A binder for the molybdopterin synthase sulfur carrier subunit of Oceanospirillales faces a mixed chemical problem. The site combines aromatic and aliphatic side chains, which favor burial, with charges, amides and loop backbone, which need polar partners once water is displaced.

The target sequence is: MKVLFFAQLRERLNCDSAELDIESPTLINTVREALIAQFPDHADLLKDGKALVAINQELINNEKATITAADEVAFFPPVTGG

The starting design, a helical minibinder of 83 residues, is: SLSPKEIFDIIIRKVYEAAESDEPEEVAEEIKEYAKYMSKRELRKLIKFLDNLVRNLEEKGMFPEEGAKRIIEIVKMLVKMAQ

A model of the two together, with the target as the first chain:
């Protein structure tokens, strides 16, 4: 499963996307846990309450929402403005 | 030429840039130039995404006051373009 990173997550994680060894369908919290396992030094950036998740360009707040093989998943950082 | 998805992704990156920029009005103008190539349907999707982004960040206490104002001004601009 491929997930995309936006804004400073790309720089902090040093990549634009990640490939996760998990099967669809899955849940947002399962994807988040797999990301943290792949980037353990950045868990504080990726955990619920820090990184926001969009499915098909729509932000989803429900950690139990389902992700299918056709879905595009993207992670977004907090806004850090001025 | 850029696809609607690519334009959406570029604009989102620039919204985050505007929140941190010393020159937020310049970044907002760059966003406007990309948004001109979006259909009204695509603009409404972008506006919905940004509105939800602002709401989520406010609810989680992750929204610096100045950055919030800058994003709200960008959303106002995009709403006018989508009319």
């Amino acid at each position: 499963m491929k997930v995309l990173f936006f804004a400073q997550l790309r720089e902090r994680l040093n990549c634009d996307s990640a490939e996760l060894d998990i099967e669809s369908p899955t849940l947002i919290n399962t994807v988040r846990e797999a990301l943290i396992a792949q980037f353990p030094d950045h868990a504080d950036l990726l955990k619920d309450g820090k990184a926001l998740v969009a499915i098909n360009q729509e932000l989803i707040n429900n950690e139990k929402a389902t992700i299918t093989a056709a879905d595009e998943v993207a992670f977004f950082p907090p806004v850090t403005g001025g | 030429s850029l696809s609607p998805k690519e334009i959406f992704d570029i604009i989102i990156r620039k919204v985050y840039e505007a929140a941190e920029s010393d020159e937020p009005e310049e970044v907002a103008e760059e966003i406007k130039e990309y948004a001109k190539y979006m259909s009204k349907r695509e603009l409404r999707k972008l506006i919905k995404f940004l509105d939800n982004l602002v709401r989520n960040l406010e609810e989680k206490g992750m929204f610096p006051e100045e950055g919030a104002k800058r994003i709200i001004e960008i959303v106002k601009m995009l709403v006018k373009m989508a009319q």

All structures and outcomes here are computed predictions, and real binding may differ. Each candidate makes one mutation in the parent sequence, meaning the best design so far.

Q: What follows from changing aspartate 9 to threonine in the binder's first helix?

A: The mutation is predicted to be harmless, but brings no gain and is not kept. Both side chains rest against target Phe6, which suggests that this contact does not need a negative charge.

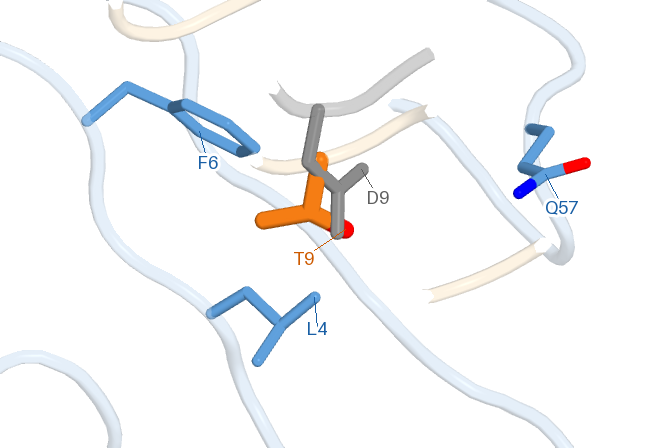
Aspartate 9 to threonine, with the old side chain gray, the new one orange, and target Leu4, Phe6 and Gln57 blue. Only one of the repeated predictions is pictured each time, with dashes for its possible hydrogen bonds; the text goes by what most predictions agree on, which may be fewer bonds.

Q: How does tyrosine 16 to phenylalanine, in the same helix, fare?

A: It comes out behind in the prediction. Binder Tyr16 lies against target Ala7, Pro77 and Val79 and hydrogen bonds to the Pro77 backbone. Phenylalanine finds ample nonpolar contact, with target Leu52 and the stretch from Phe76 to Val79, but has no hydroxyl to make that bond. The new packing apparently cannot replace it.

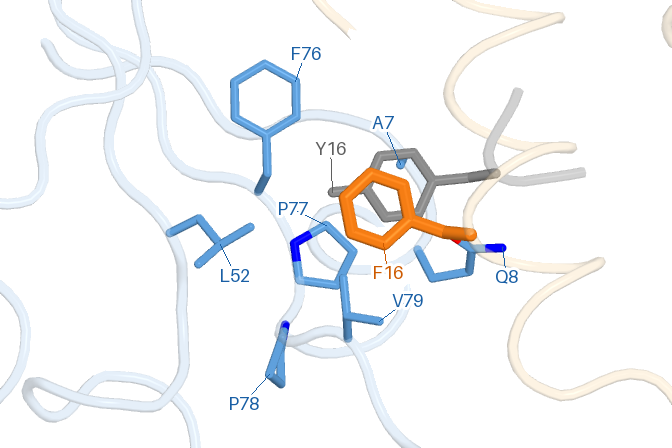
Tyrosine 16 to phenylalanine, with target Ala7, Leu52 and Phe76 through Val79.

Q: What is the effect of arginine 13 to tyrosine, also in helix 1?

A: Predicted affinity is about the same, and the parent sequence stands. Binder Arg13 holds a positive charge near target Arg10. Tyrosine removes that pairing, touches target Ala7, Gln8 and Glu11, and hydrogen bonds with the latter two. The contacts do not explain why this earns nothing.

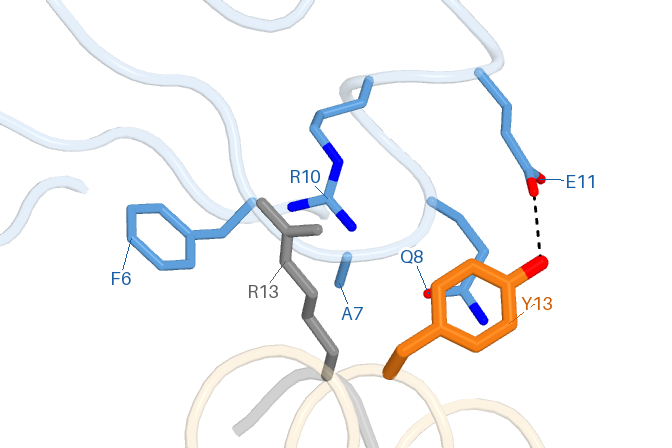
Arginine 13 to tyrosine, with target Ala7, Gln8, Arg10 and Glu11.

Q: In the binder's third helix, what does asparagine 56 to methionine do?

A: It is predicted to boost binding, and Met56 enters the parent sequence. Asparagine hydrogen bonds to target Asn61, whereas methionine reaches across target Leu52, Leu59 and Asn61. Binder Lys60 now bonds to Asn61, and binder Met62 meets Leu52. The likely benefit is that the leucines are covered while the target's amide still has a partner.

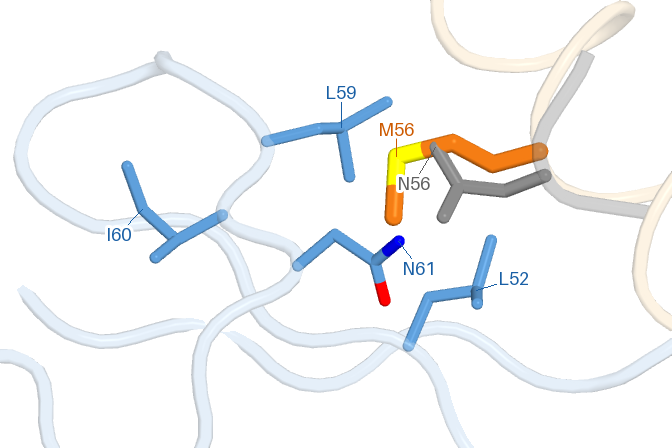
Asparagine 56 to methionine, beside target Leu52, Leu59 and Asn61.

Q: How does phenylalanine 49 to methionine, in helix 3, compare with the parent sequence?

A: This candidate is far inferior by the score. The ring of binder Phe49 spans target Gln57, Leu59 and Phe76, and methionine retains only Phe76. A slender, flexible chain probably cannot cover this patch as a broad ring does.

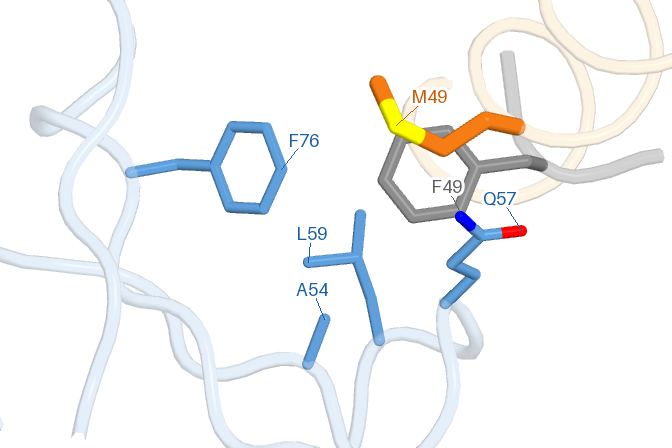
Phenylalanine 49 to methionine, with target Gln57, Leu59 and Phe76.

Q: Back in helix 1, what comes of tyrosine 16 to serine?

A: Predicted affinity decreases sharply. Tyrosine contacts target Ala7, Phe76, Pro77 and Val79, while serine only grazes Gln8 and Val79. Serine has a hydroxyl but loses the bond to the Pro77 backbone. The ring thus seems both to fill space and to hold the hydroxyl in reach of its partner.

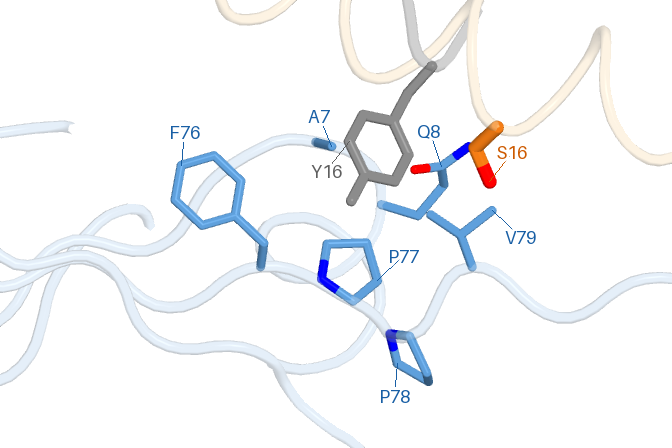
Tyrosine 16 to serine, with target Ala7, Gln8, Pro77 and Val79.

Q: What happens with phenylalanine 8 to methionine, earlier in that helix?

A: The mutation is predicted to be harmful. Either residue leans on target Gln57, so the contacts say little about why, although binder Met62 also loses touch with target Gly49. A flat ring may cover the glutamine better or steady the binder's own fold.

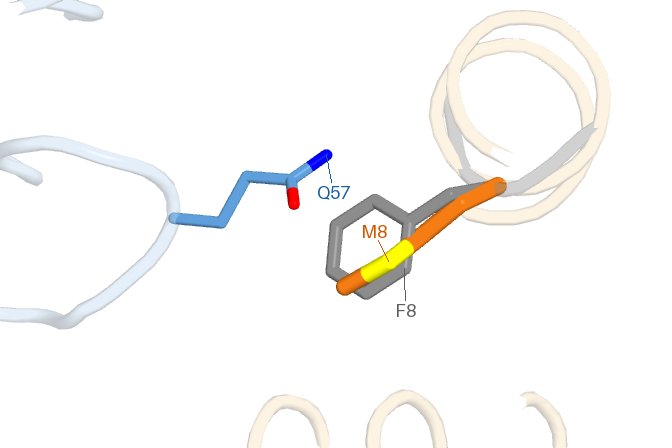
Phenylalanine 8 to methionine, next to target Gln57.

Q: Where does leucine 57 to phenylalanine, in helix 3, leave the design?

A: It falls behind in the prediction. Leucine touches target Leu52, and the ring adds Pro77, Pro78 and Val79. Meanwhile binder Met62 loses its contact with Leu52 and its backbone hydrogen bond to Val79. The rigid ring may be crowding this corner of the interface.

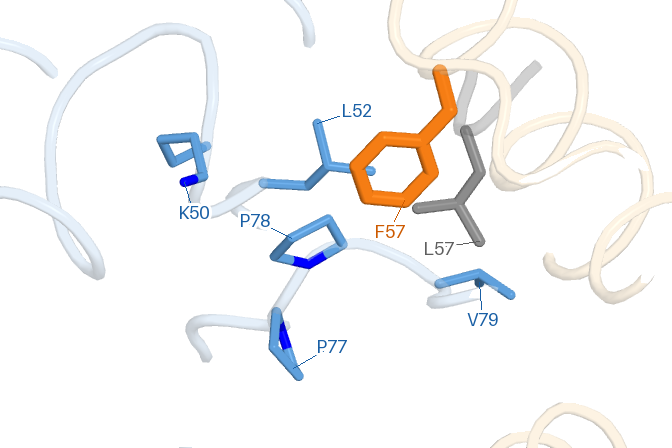
Leucine 57 to phenylalanine, among target Leu52, Pro77, Pro78 and Val79.

Q: What does asparagine 52 to histidine do in the same helix?

A: The candidate is about level with the parent sequence by the score and is set aside. Asparagine only brushes target Leu59, and histidine sits more fully against it. That leucine already meets binder Phe49 and Met56, so further cover may be redundant.

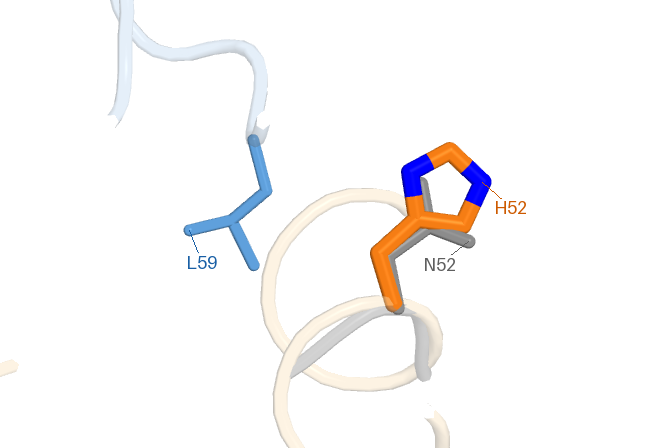
Asparagine 52 to histidine, beside target Leu59.

Q: How does the design respond to isoleucine 12 to threonine in helix 1?

A: Predicted affinity hardly moves, and Ile12 stays. Threonine preserves the contacts with target Phe6 and Phe76. It branches close to the backbone as isoleucine does and has a methyl group, which may be all these rings require.

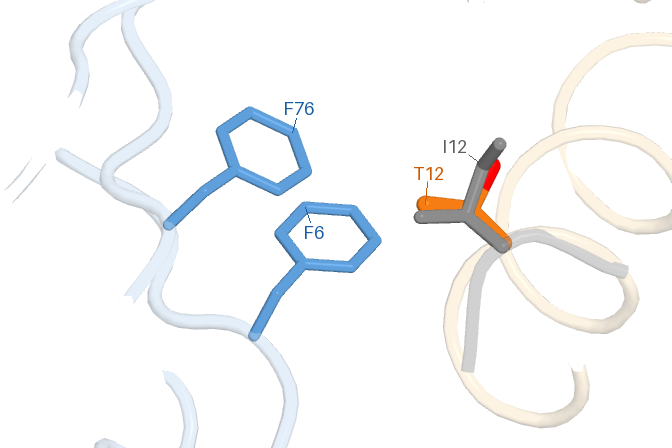
Isoleucine 12 to threonine, with target Phe6 and Phe76.

Q: One residue along, what results from arginine 13 to asparagine?

A: This candidate comes out ahead in the prediction and becomes the parent sequence. Arginine lies against target Phe6 and the similarly charged Arg10. Asparagine gives up those contacts and hydrogen bonds to the backbone of target Ala7. Since tyrosine also removes the charge, without gain in an earlier parent sequence, the new bond plausibly matters beyond any relief of repulsion.

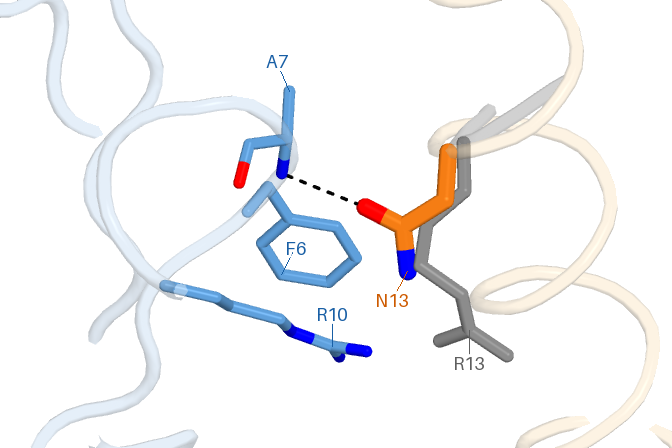
Arginine 13 to asparagine, with target Phe6, Ala7 and Arg10.

Q: And what of asparagine 13 to glutamate?

A: The prediction is essentially unchanged, so Asn13 is retained. Glutamate keeps the bond to the target's Ala7 backbone, touches Phe6 and forms a salt bridge with Arg10. The cost of stripping water from the charges may cancel their attraction.

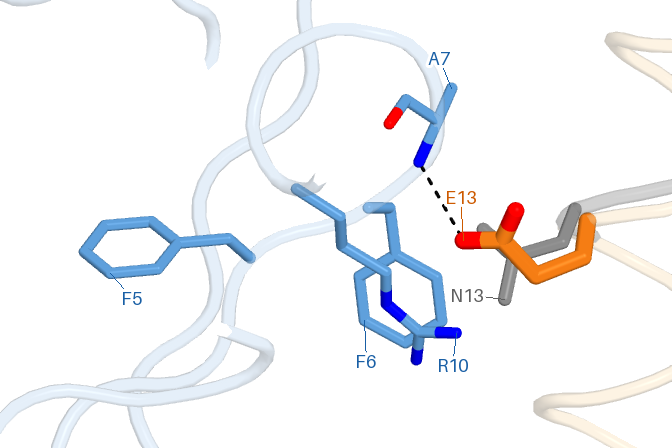
Asparagine 13 to glutamate, near target Phe6, Ala7 and Arg10.

Q: In helix 3, how does leucine 57 to methionine turn out?

A: It is predicted to be harmless, though no better, and Leu57 remains. Methionine keeps target Leu52 and adds Pro78 and Val79. The backbone bond from binder Met62 to Val79 disappears here too, so its loss alone is unlikely to explain the phenylalanine result. A flexible chain may simply fit more easily than a ring.

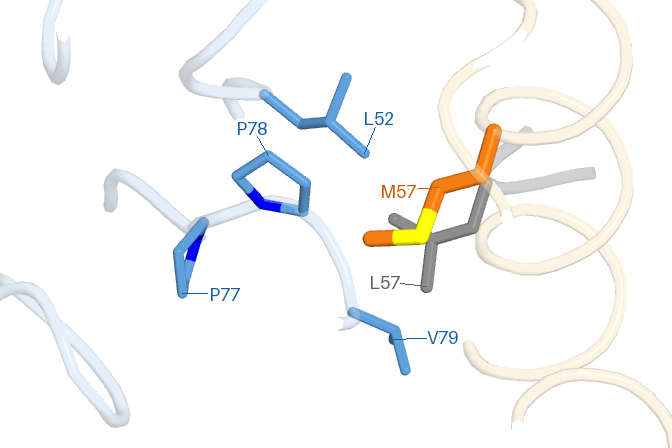
Leucine 57 to methionine, with target Leu52, Pro78 and Val79.

Q: What is the outcome of phenylalanine 49 to tryptophan, in that same helix?

A: The mutation is predicted to diminish binding. Tryptophan still meets target Leu59 and Phe76, but trades packing against Gln57 for a hydrogen bond to its backbone. Binder Lys5 also loses contact with Gln57. Taken with the methionine result, this suggests a patch matched to the size and shape of a phenyl ring.

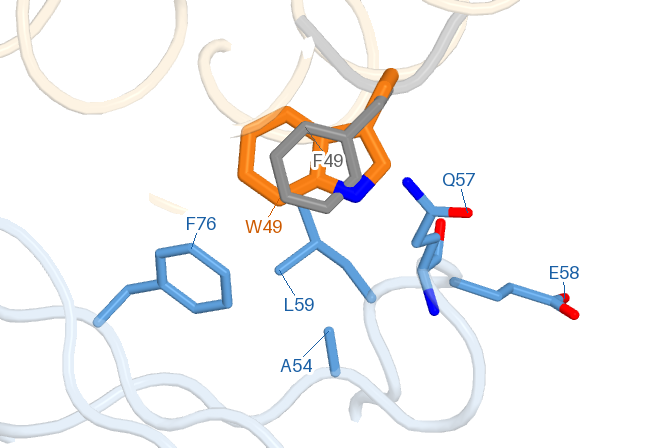
Phenylalanine 49 to tryptophan, with target Gln57, Leu59 and Phe76.

Q: In the binder loop after helix 3, what does phenylalanine 63 to isoleucine do?

A: Predicted affinity increases, and Ile63 is carried forward. Both residues touch target Val79. With isoleucine, binder Glu20 also reaches Val79, while binder Met62 leaves target Gly49 and Lys50. The smaller side chain may let the binder settle around the valine, though the contacts only hint at this.

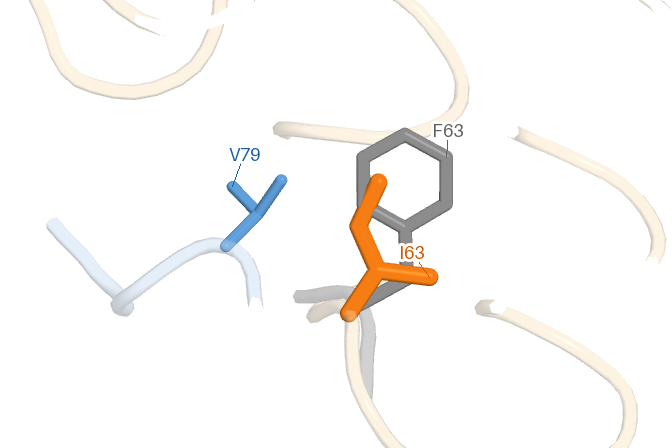
Phenylalanine 63 to isoleucine, beside target Val79.

Q: At the same loop position, how does isoleucine 63 to lysine fare?

A: By the score it is inferior, so Ile63 stays. Lysine gives up target Val79 and finds no consistent partner. Binder Glu20 also loses Val79, along with its bond to the backbone of target Thr80. Binder Leu53 and Leu57 now reach the valine, but seemingly cannot substitute for a nonpolar residue in the loop.

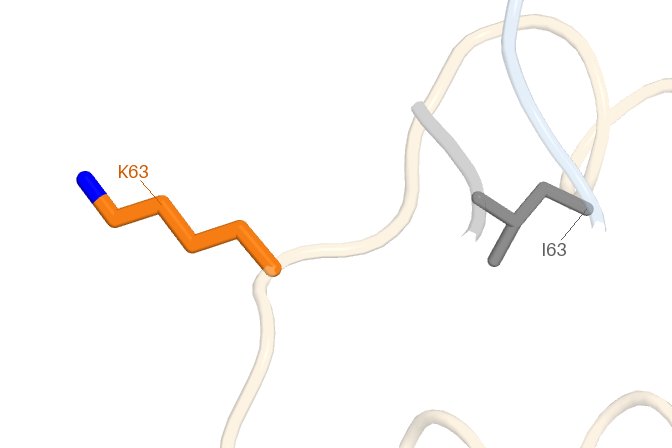
Isoleucine 63 to lysine, with the old binder overlaid on the new pose and no target residue near enough to draw.

Q: What does asparagine 52 to histidine do in helix 3 now that the binder carries Asn13 and Ile63?

A: Again the prediction shows little difference, and the mutation is not kept. Histidine turns a glancing contact with target Leu59 into a fuller one, which appears to add little in either parent sequence.

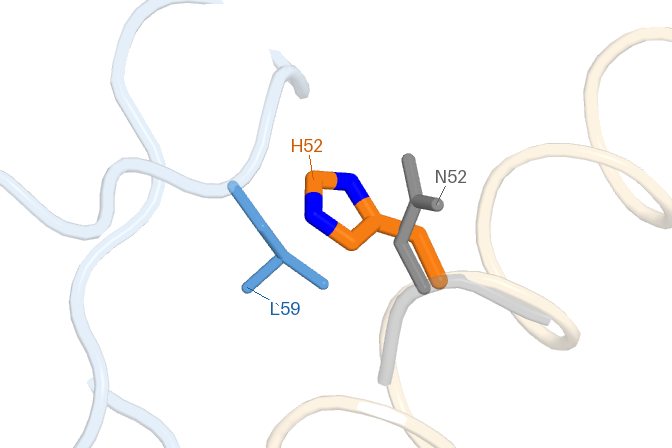
Asparagine 52 to histidine, shown with target Leu59.

The best design combines arginine 13 to asparagine, asparagine 56 to methionine and phenylalanine 63 to isoleucine. It comes out far ahead of the start in the prediction, and its interface is modelled with confidence.

Its sequence is: SLSPKEIFDIIINKVYEAAESDEPEEVAEEIKEYAKYMSKRELRKLIKFLDNLVRMLEEKGMIPEEGAKRIIEIVKMLVKMAQ

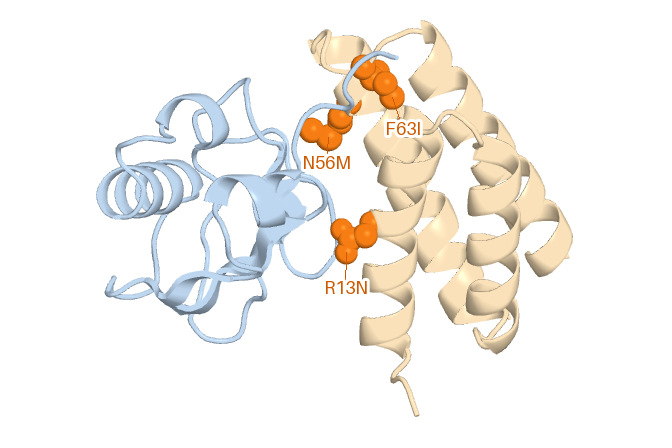
The whole final complex, with the target pale blue, the binder pale orange and the side chains that differ from the start as orange spheres.

The predictions favor a binder built around two aromatic anchors: Tyr16, whose ring meets the target's Phe76 to Val79 stretch and whose hydroxyl reaches the Pro77 backbone, and Phe49, spanning target Gln57, Leu59 and Phe76. Phenylalanine is also preferred to methionine at binder position 8. Around these, they favor nonpolar side chains without rings: methionine at 56 over the target's leucines, leucine or methionine at 57, and isoleucine at 63 against target Val79. Position 13 does best with asparagine or glutamate, both modelled as bonding to the target's Ala7 backbone. Binder positions 9, 12 and 52 tolerate the mutations tried.

The changes to avoid, by these predictions, are removing the ring or hydroxyl at 16, slimming or enlarging the side chain at 49, placing phenylalanine at 57 or 63, and putting a positive charge at 13 or 63. Fit appears to count for more than added contacts, since extra packing, a new hydrogen bond or a salt bridge can each leave predicted affinity no higher.